# Designing a minibinder against an EthD family reductase

The target is an EthD family reductase from Bacteroidota.

Target sequence: MIKVTILYPNGEGKTFDMDYYATKHIPMVKRLFGDDMKGATIDKGVAGGAPGAPVPYLAIGTLYFENIAAFQNGMKTYAQEIRADIPKFTNITPVVQISEVVE

Starting binder sequence: SVENLSPAGKKELAAAQRKAHLKTLEALLKRAEKLAKKPTPKTIRAVEIIIMQMQIVKLFHPSVVPEAEKAIDKAQALLAKMKQ

Backbone model:
């Protein structure tokens, strides 16, 4: 199982619309991928580990795929539609990590 | 902060960011070409991951979409040949 983690860094002038992301964007992405996507989670940043520091990420989206091909199938067809929707909820360029789920 | 830059400063930053993304796509394609010379289950998976990285660049960096599409097409052709 492959996991794509999308981390939206906190910063001056950075904005993130969690309501749109959770009720519009992620549901659209799940619909577009269909059975190729095994799950998704949405996390709102609450605090970092360092006392008094700003939270490092305003939001974290996590997408689960059976394999790399499942991700590529959706991206081949729907990348433009997904990309066009991003400015509707954020001005943040995310940090993205691809991981293999071990357990 | 980016929002504190002048219009000329924002334009220069955008050009530098585009140049960096083009360099990333070029490096990814060069690595895929090298891996494709020795098709094994390990190198096939590495090229699959490279294609996924190119797709992520395409998704989040609008300024390089045409170049990302070209890189993906080339890497997918390499992958198809490796699997023959």
């Amino acid at each position: 199982m492959i996991k794509v983690t999308i981390l939206y860094p906190n910063g001056e002038g950075k904005t993130f619309d969690m309501d749109y992301y959770a009720t519009k964007h992620i549901p659209m992405v799940k619909r577009l991928f269909g059975d190729d996507m095994k799950g998704a989670t949405i996390d709102k940043g609450v605090a970092g580990g360092a006392p008094g520091a700003p939270v490092p990420y305003l939001a974290i989206g996590t997408l689960y795929f059976e394999n790399i091909a499942a991700f590529q199938n959706g991206m081949k067809t729907y990348a433009q539609e997904i990309r066009a929707d991003i400015p509707k909820f954020t001005n943040i360029t995310p940090v993205v990590q691809i991981s293999e789920v071990v357990e | 902060s980016v929002e504190n830059l002048s219009p000329a400063g924002k334009k220069e930053l955008a050009a530098a960011q585009r140049k960096a993304h083009l360099k990333t796509l070029e490096a990814l394609l060069k690595r895929a070409e090298k891996l494709a010379k020795k098709p094994t289950p390990k190198t096939i998976r590495a090229v699959e991951i490279i294609i996924m990285q190119m797709q992520i660049v395409k998704l989040f960096h609008p300024s390089v979409v045409p170049e990302a599409e070209k890189a993906i097409d080339k890497a997918q052709a390499l992958l198809a040949k490796m699997k023959q």

All structures and binding outcomes here are computed predictions, not measurements.

## The central helix and its contacts

The first mutant combines the binder replacements Q55W and Q76E. Q55, on the central second helix, rests against target M75, while Q76, on the third helix, has no stable partner. The model rates this mutant more likely to bind than the start, and it becomes the current lead. W55 spreads across target F71, M75, K76 and A79, and E76 forms a salt bridge with target K76. The broad ring, the charge pair or both may explain the gain.

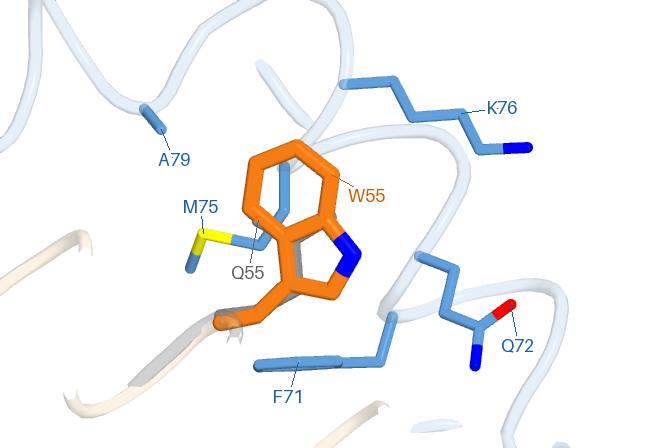
Q55W beside target F71, Q72, M75, K76 and A79, with the old side chain gray, the new one orange and target residues blue. Throughout, dashed lines are the polar contacts of just the one model drawn; some don't hold up in repeat predictions, and the text doesn't count them.

Next come E48Y and I56L. Binder E48 lies against target I68, and I56 against the target's strand residues V96 and I98. Predicted binding becomes less likely, so the current lead stands. Y48 still meets I68, and L56 keeps both partners while adding target F71. The contacts do not explain the decline.

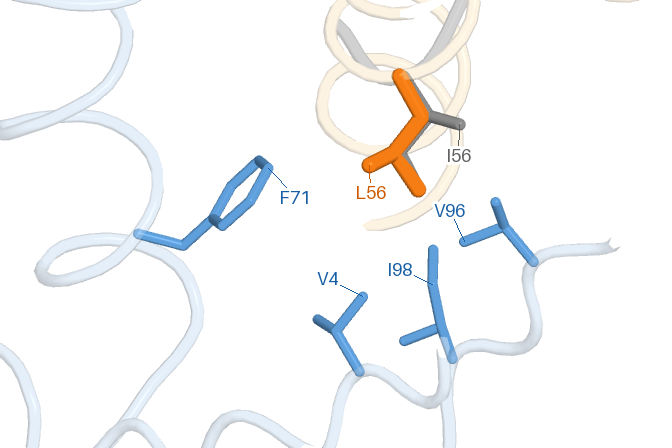
I56L with target V4, F71, V96 and I98.

W55Y and F60H alter two aromatic residues: W55, on the target's helical patch around M75, and F60, nestled among target I6, I86, P94 and V96. By the model, this mutant is far less likely to bind. Y55 loses A79, and H60 retains only P94. A smaller, polar histidine probably fills this hydrophobic pocket poorly, though the smaller ring at 55 may share the blame.

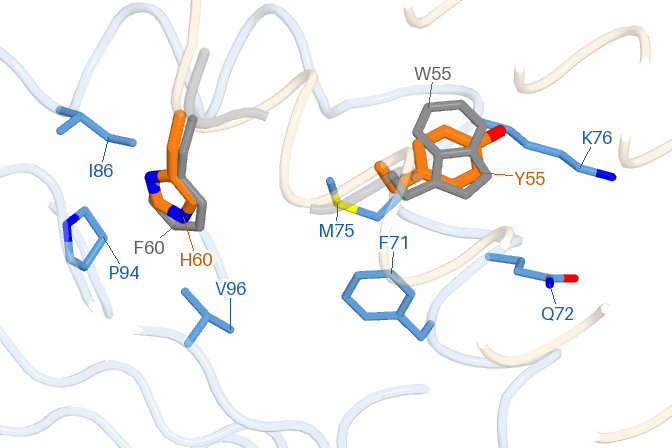
W55Y and F60H with target F71, Q72, M75, K76, I86, P94 and V96.

M52I changes only the binder methionine that reaches target I2, I68, F71 and I98. The modelled chance of binding falls sharply, and the mutant cannot be placed reliably on the target. Isoleucine is also hydrophobic, so shape is the likely cause: a side chain branched next to the backbone cannot copy methionine's long, flexible reach.

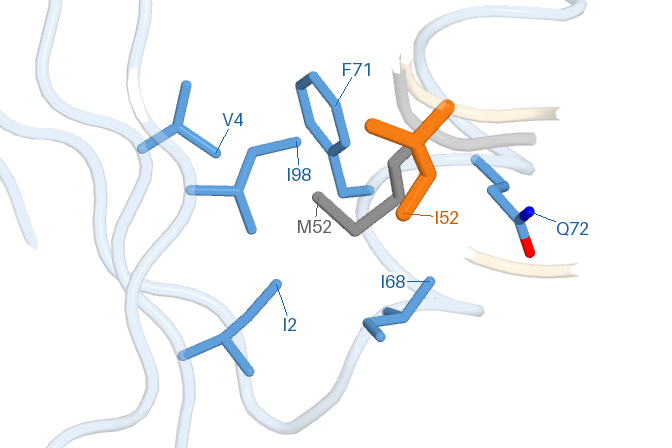
M52I with target I2, V4, I68, F71, Q72 and I98.

In the mutant with R45V and L59P, the original R45 touches target I68 and forms a salt bridge with E100, while L59 sits against target M75, A79, I82 and R83. Binding is predicted to be much less likely, with no dependable docked structure. Valine cannot form the salt bridge, and proline tends to disrupt helices; either could be costly.

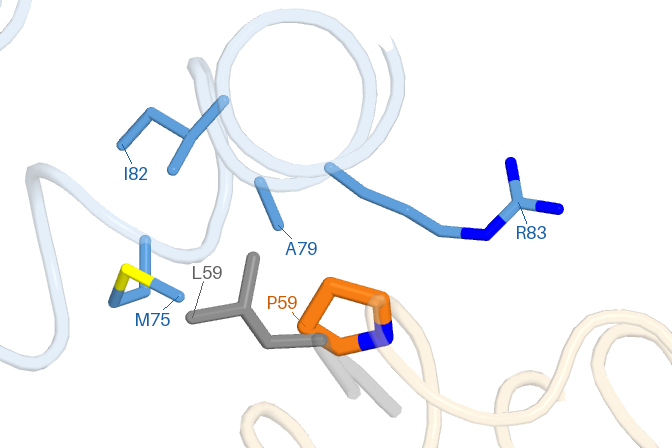
L59P with target M75, A79, I82 and R83.

R45N and F60M pair a change at that same arginine with one in the pocket around target I6 and V96. The model finds this mutant far less likely to bind and settles on no clear arrangement. Asparagine is short and uncharged, and methionine lacks phenylalanine's flat ring, so both sites plausibly suffer.

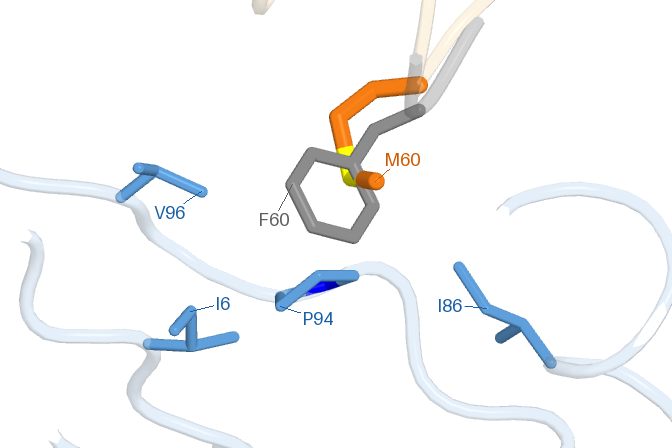
F60M with target I6, I86, P94 and V96.

## The flanking helices and the rim

T24K and E69K fall on the binder's first and third helices, where neither original residue has a lasting target contact. This mutant is more likely to bind, by the model, and takes over as the current lead. Neither lysine finds a steady partner, so contacts offer no explanation. The more positive overall charge or a change within the binder's fold might be responsible.

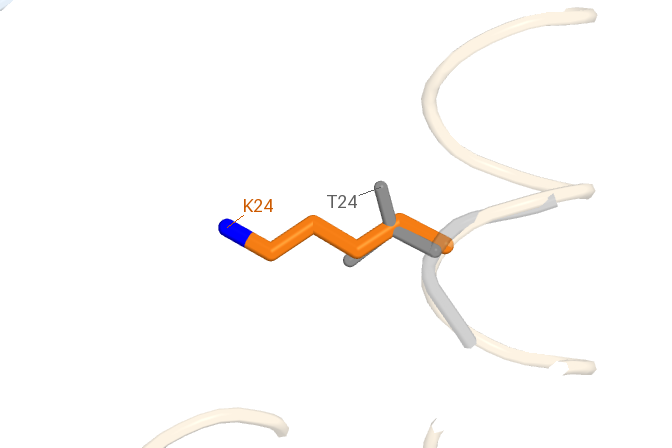
T24K, with no target residue near enough to be drawn.

Binder I51 only grazes target Q72, and P62, in the loop after the central helix, leans on target R83. Replacing them together, I51N and P62N, makes binding less likely in the prediction. N51 gains a hydrogen bond to Q72, but N62 hardly reaches R83. The new bond may not repay the lost packing or the loop's lost rigidity.

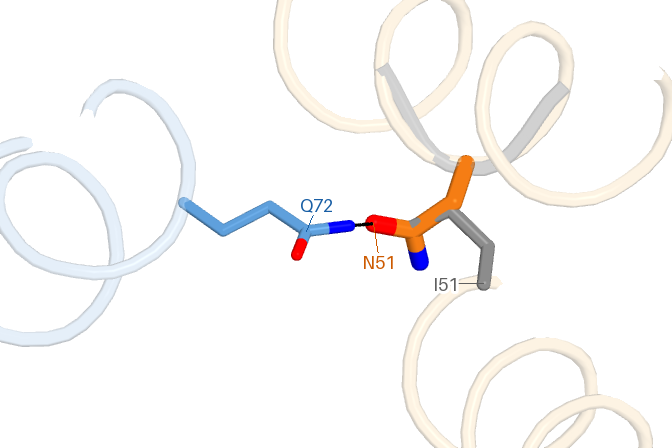
I51N with target Q72.

## The hydrophobic core and its neighbors

I56L returns, now with L59N. In the current lead, I56 covers target V96 and I98, and L59 lies by target M75, A79, I82 and R83. The model judges binding far less likely and gives no trustworthy complex. The earlier I56L mutant still docked, which casts suspicion on a polar asparagine in leucine's greasy site, although neither replacement is tested alone.

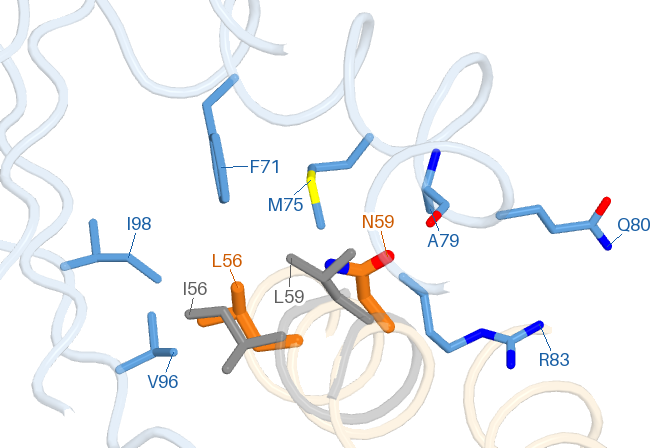
L59N and I56L with target F71, M75, A79, Q80, R83, V96 and I98.

Another mutant carries W55Y and L59F, at residues that both touch target M75 and A79. It too is much less likely to bind, by the model. Y55 gives up F71 and A79 and meets Q72. F59 adds target I86 and a backbone hydrogen bond to R83, but binder K58 loses its own bond to R83, and F60 loses I6 and I86. The bulkier residue at 59 may crowd F60 out of its seat.

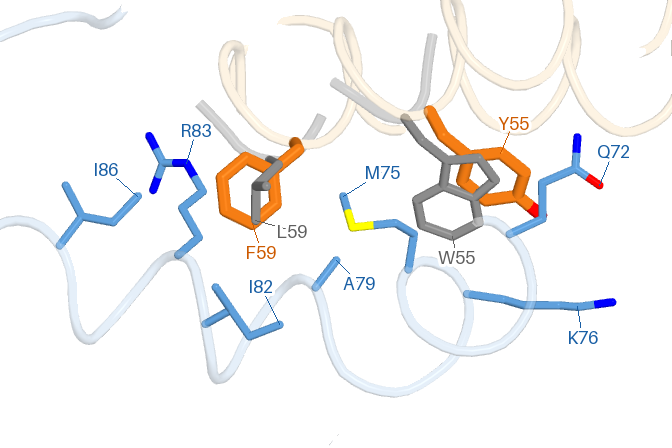
L59F and W55Y with target Q72, M75, K76, A79, I82, R83 and I86.

E48F and I49M change a glutamate resting on target I68 and an isoleucine that just brushes target I68 and I98. The predicted likelihood of binding drops. F48 keeps I68, and M49 sits more firmly on I98, so lost packing is not an evident cause. As with E48Y, a ring may suit this position less well than glutamate.

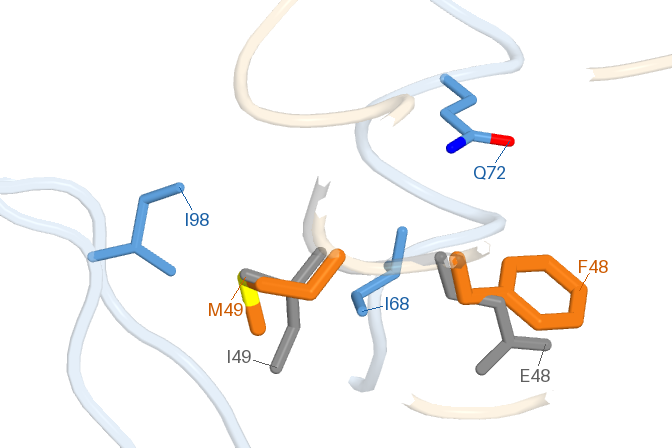
E48F and I49M with target I68, Q72 and I98.

M52V and W55L shorten two binder side chains that share target F71. According to the model, binding is far less likely. V52 loses I2 and I68, L55 loses F71 and A79, and both now touch Q72; binder F60 also slips off target I6. The smaller residues probably underfill the interface, consistent with the result for M52I.

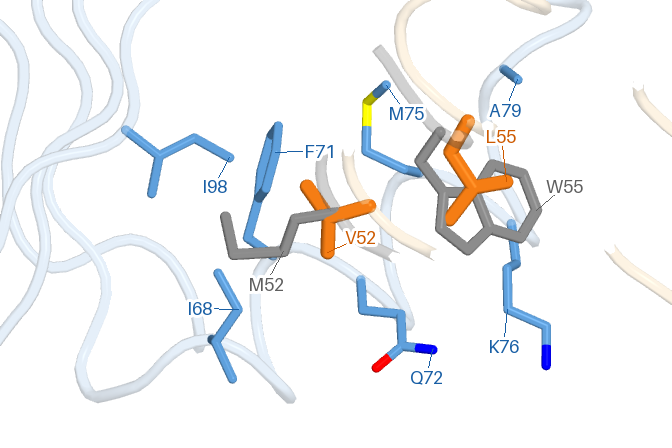
M52V and W55L with target I68, F71, Q72, M75, K76, A79 and I98.

I56Q and H61S replace the binder's contact with target V96 and I98 and a loop histidine that skims target T93. The modelled prospect of binding falls steeply, leaving no reliable placement. A polar amide against hydrophobic strand residues is a plausible cause, though the loop change may contribute.

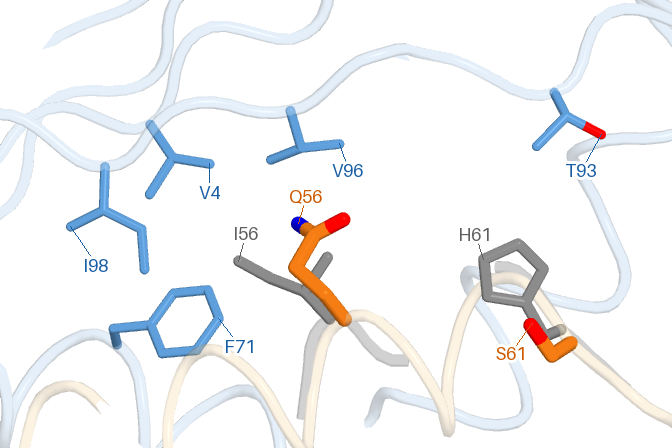
I56Q and H61S, laid onto the earlier design's pose, with target V4, F71, T93, V96 and I98.

## The ends of the interface

K58G stands alone, replacing a binder lysine that has a backbone hydrogen bond with target R83. The model makes this mutant more likely to bind, and it becomes the current lead. G58 has only faint contact with R83, while neighboring L59 trades target A79 for I86. Removing a positive charge near R83, or letting the helix end settle differently, may outweigh the lost bond.

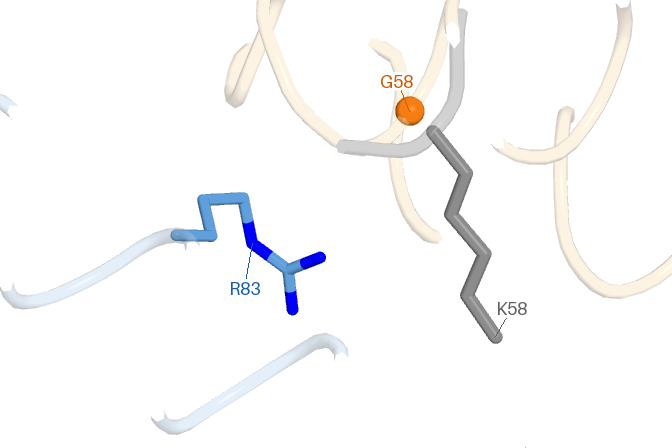
K58G with target R83.

E48D accompanies a second use of F60M. In the current lead, E48 touches target I68 and has a backbone hydrogen bond with Q72, and F60 occupies its pocket. Binding comes out much less likely in the model. D48 preserves both interactions, whereas M60 keeps only P94, losing I6, I86 and V96. The missing ring is the likelier culprit.

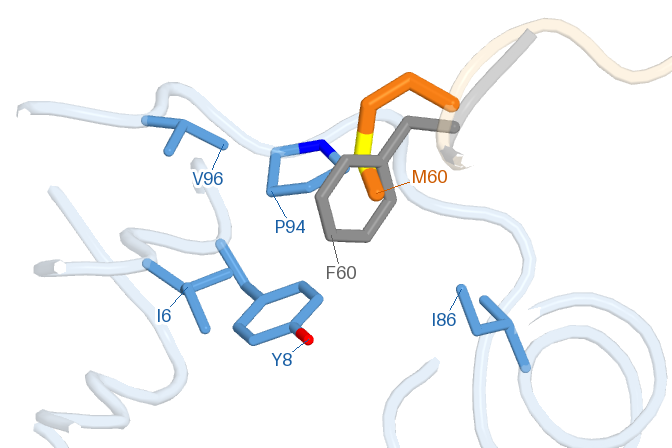
F60M with target I6, Y8, I86, P94 and V96.

S1N and P62L change the binder's first residue, in slight contact with target E12, and the proline against target R83. The mutant is far less likely to bind, by the model. N1 has no steady partner and L62 still meets R83, which hardly accounts for so large a fall. As with P62N, the loop may miss proline's backbone constraint.

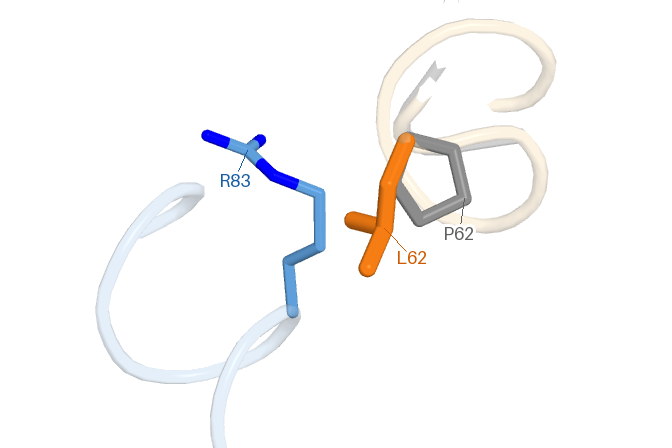
P62L with target R83.

## What the target wants from a binder

The best design carries T24K, Q55W, K58G, E69K and Q76E. The model considers it far more likely to bind than the start and is confident of its interface.

Final binder sequence: SVENLSPAGKKELAAAQRKAHLKKLEALLKRAEKLAKKPTPKTIRAVEIIIMQMWIVGLFHPSVVPEAKKAIDKAEALLAKMKQ

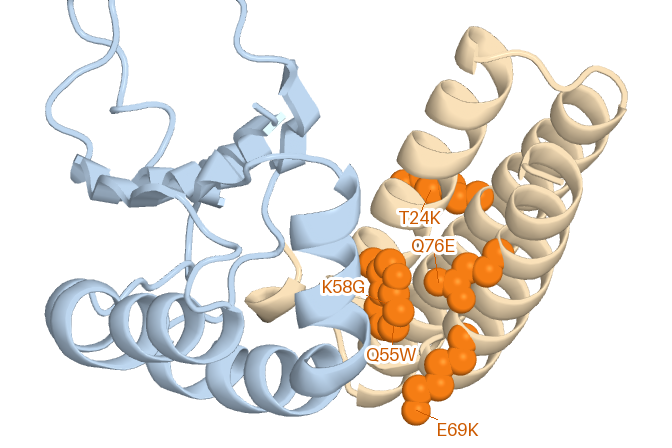
The final complex, with the target pale blue, the binder pale orange and side chains that differ from the start as orange spheres.

The predictions favor a central helix with closely fitted hydrophobic side chains. Binder position 52 suits a long, unbranched methionine against target I68, F71 and I98. Position 55 suits tryptophan across the target's F71 to A79 patch, and 56 suits isoleucine over V96 and I98. Leucine fits at 59, beside target M75, I82, R83 and I86, and phenylalanine at 60, among I6, I86, P94 and V96.

Around this core, the favored design pairs binder R45 with target E100 and binder E76 with target K76. It keeps E48, I51 and P62, has glycine at 58, and carries lysines at 24 and 69, away from the interface.

The predictions argue against polar or smaller residues in the core, extra bulk at 59, rings at 48 and removing the loop proline. Only M52I and K58G are tested singly, so the other preferences are inferences from paired replacements.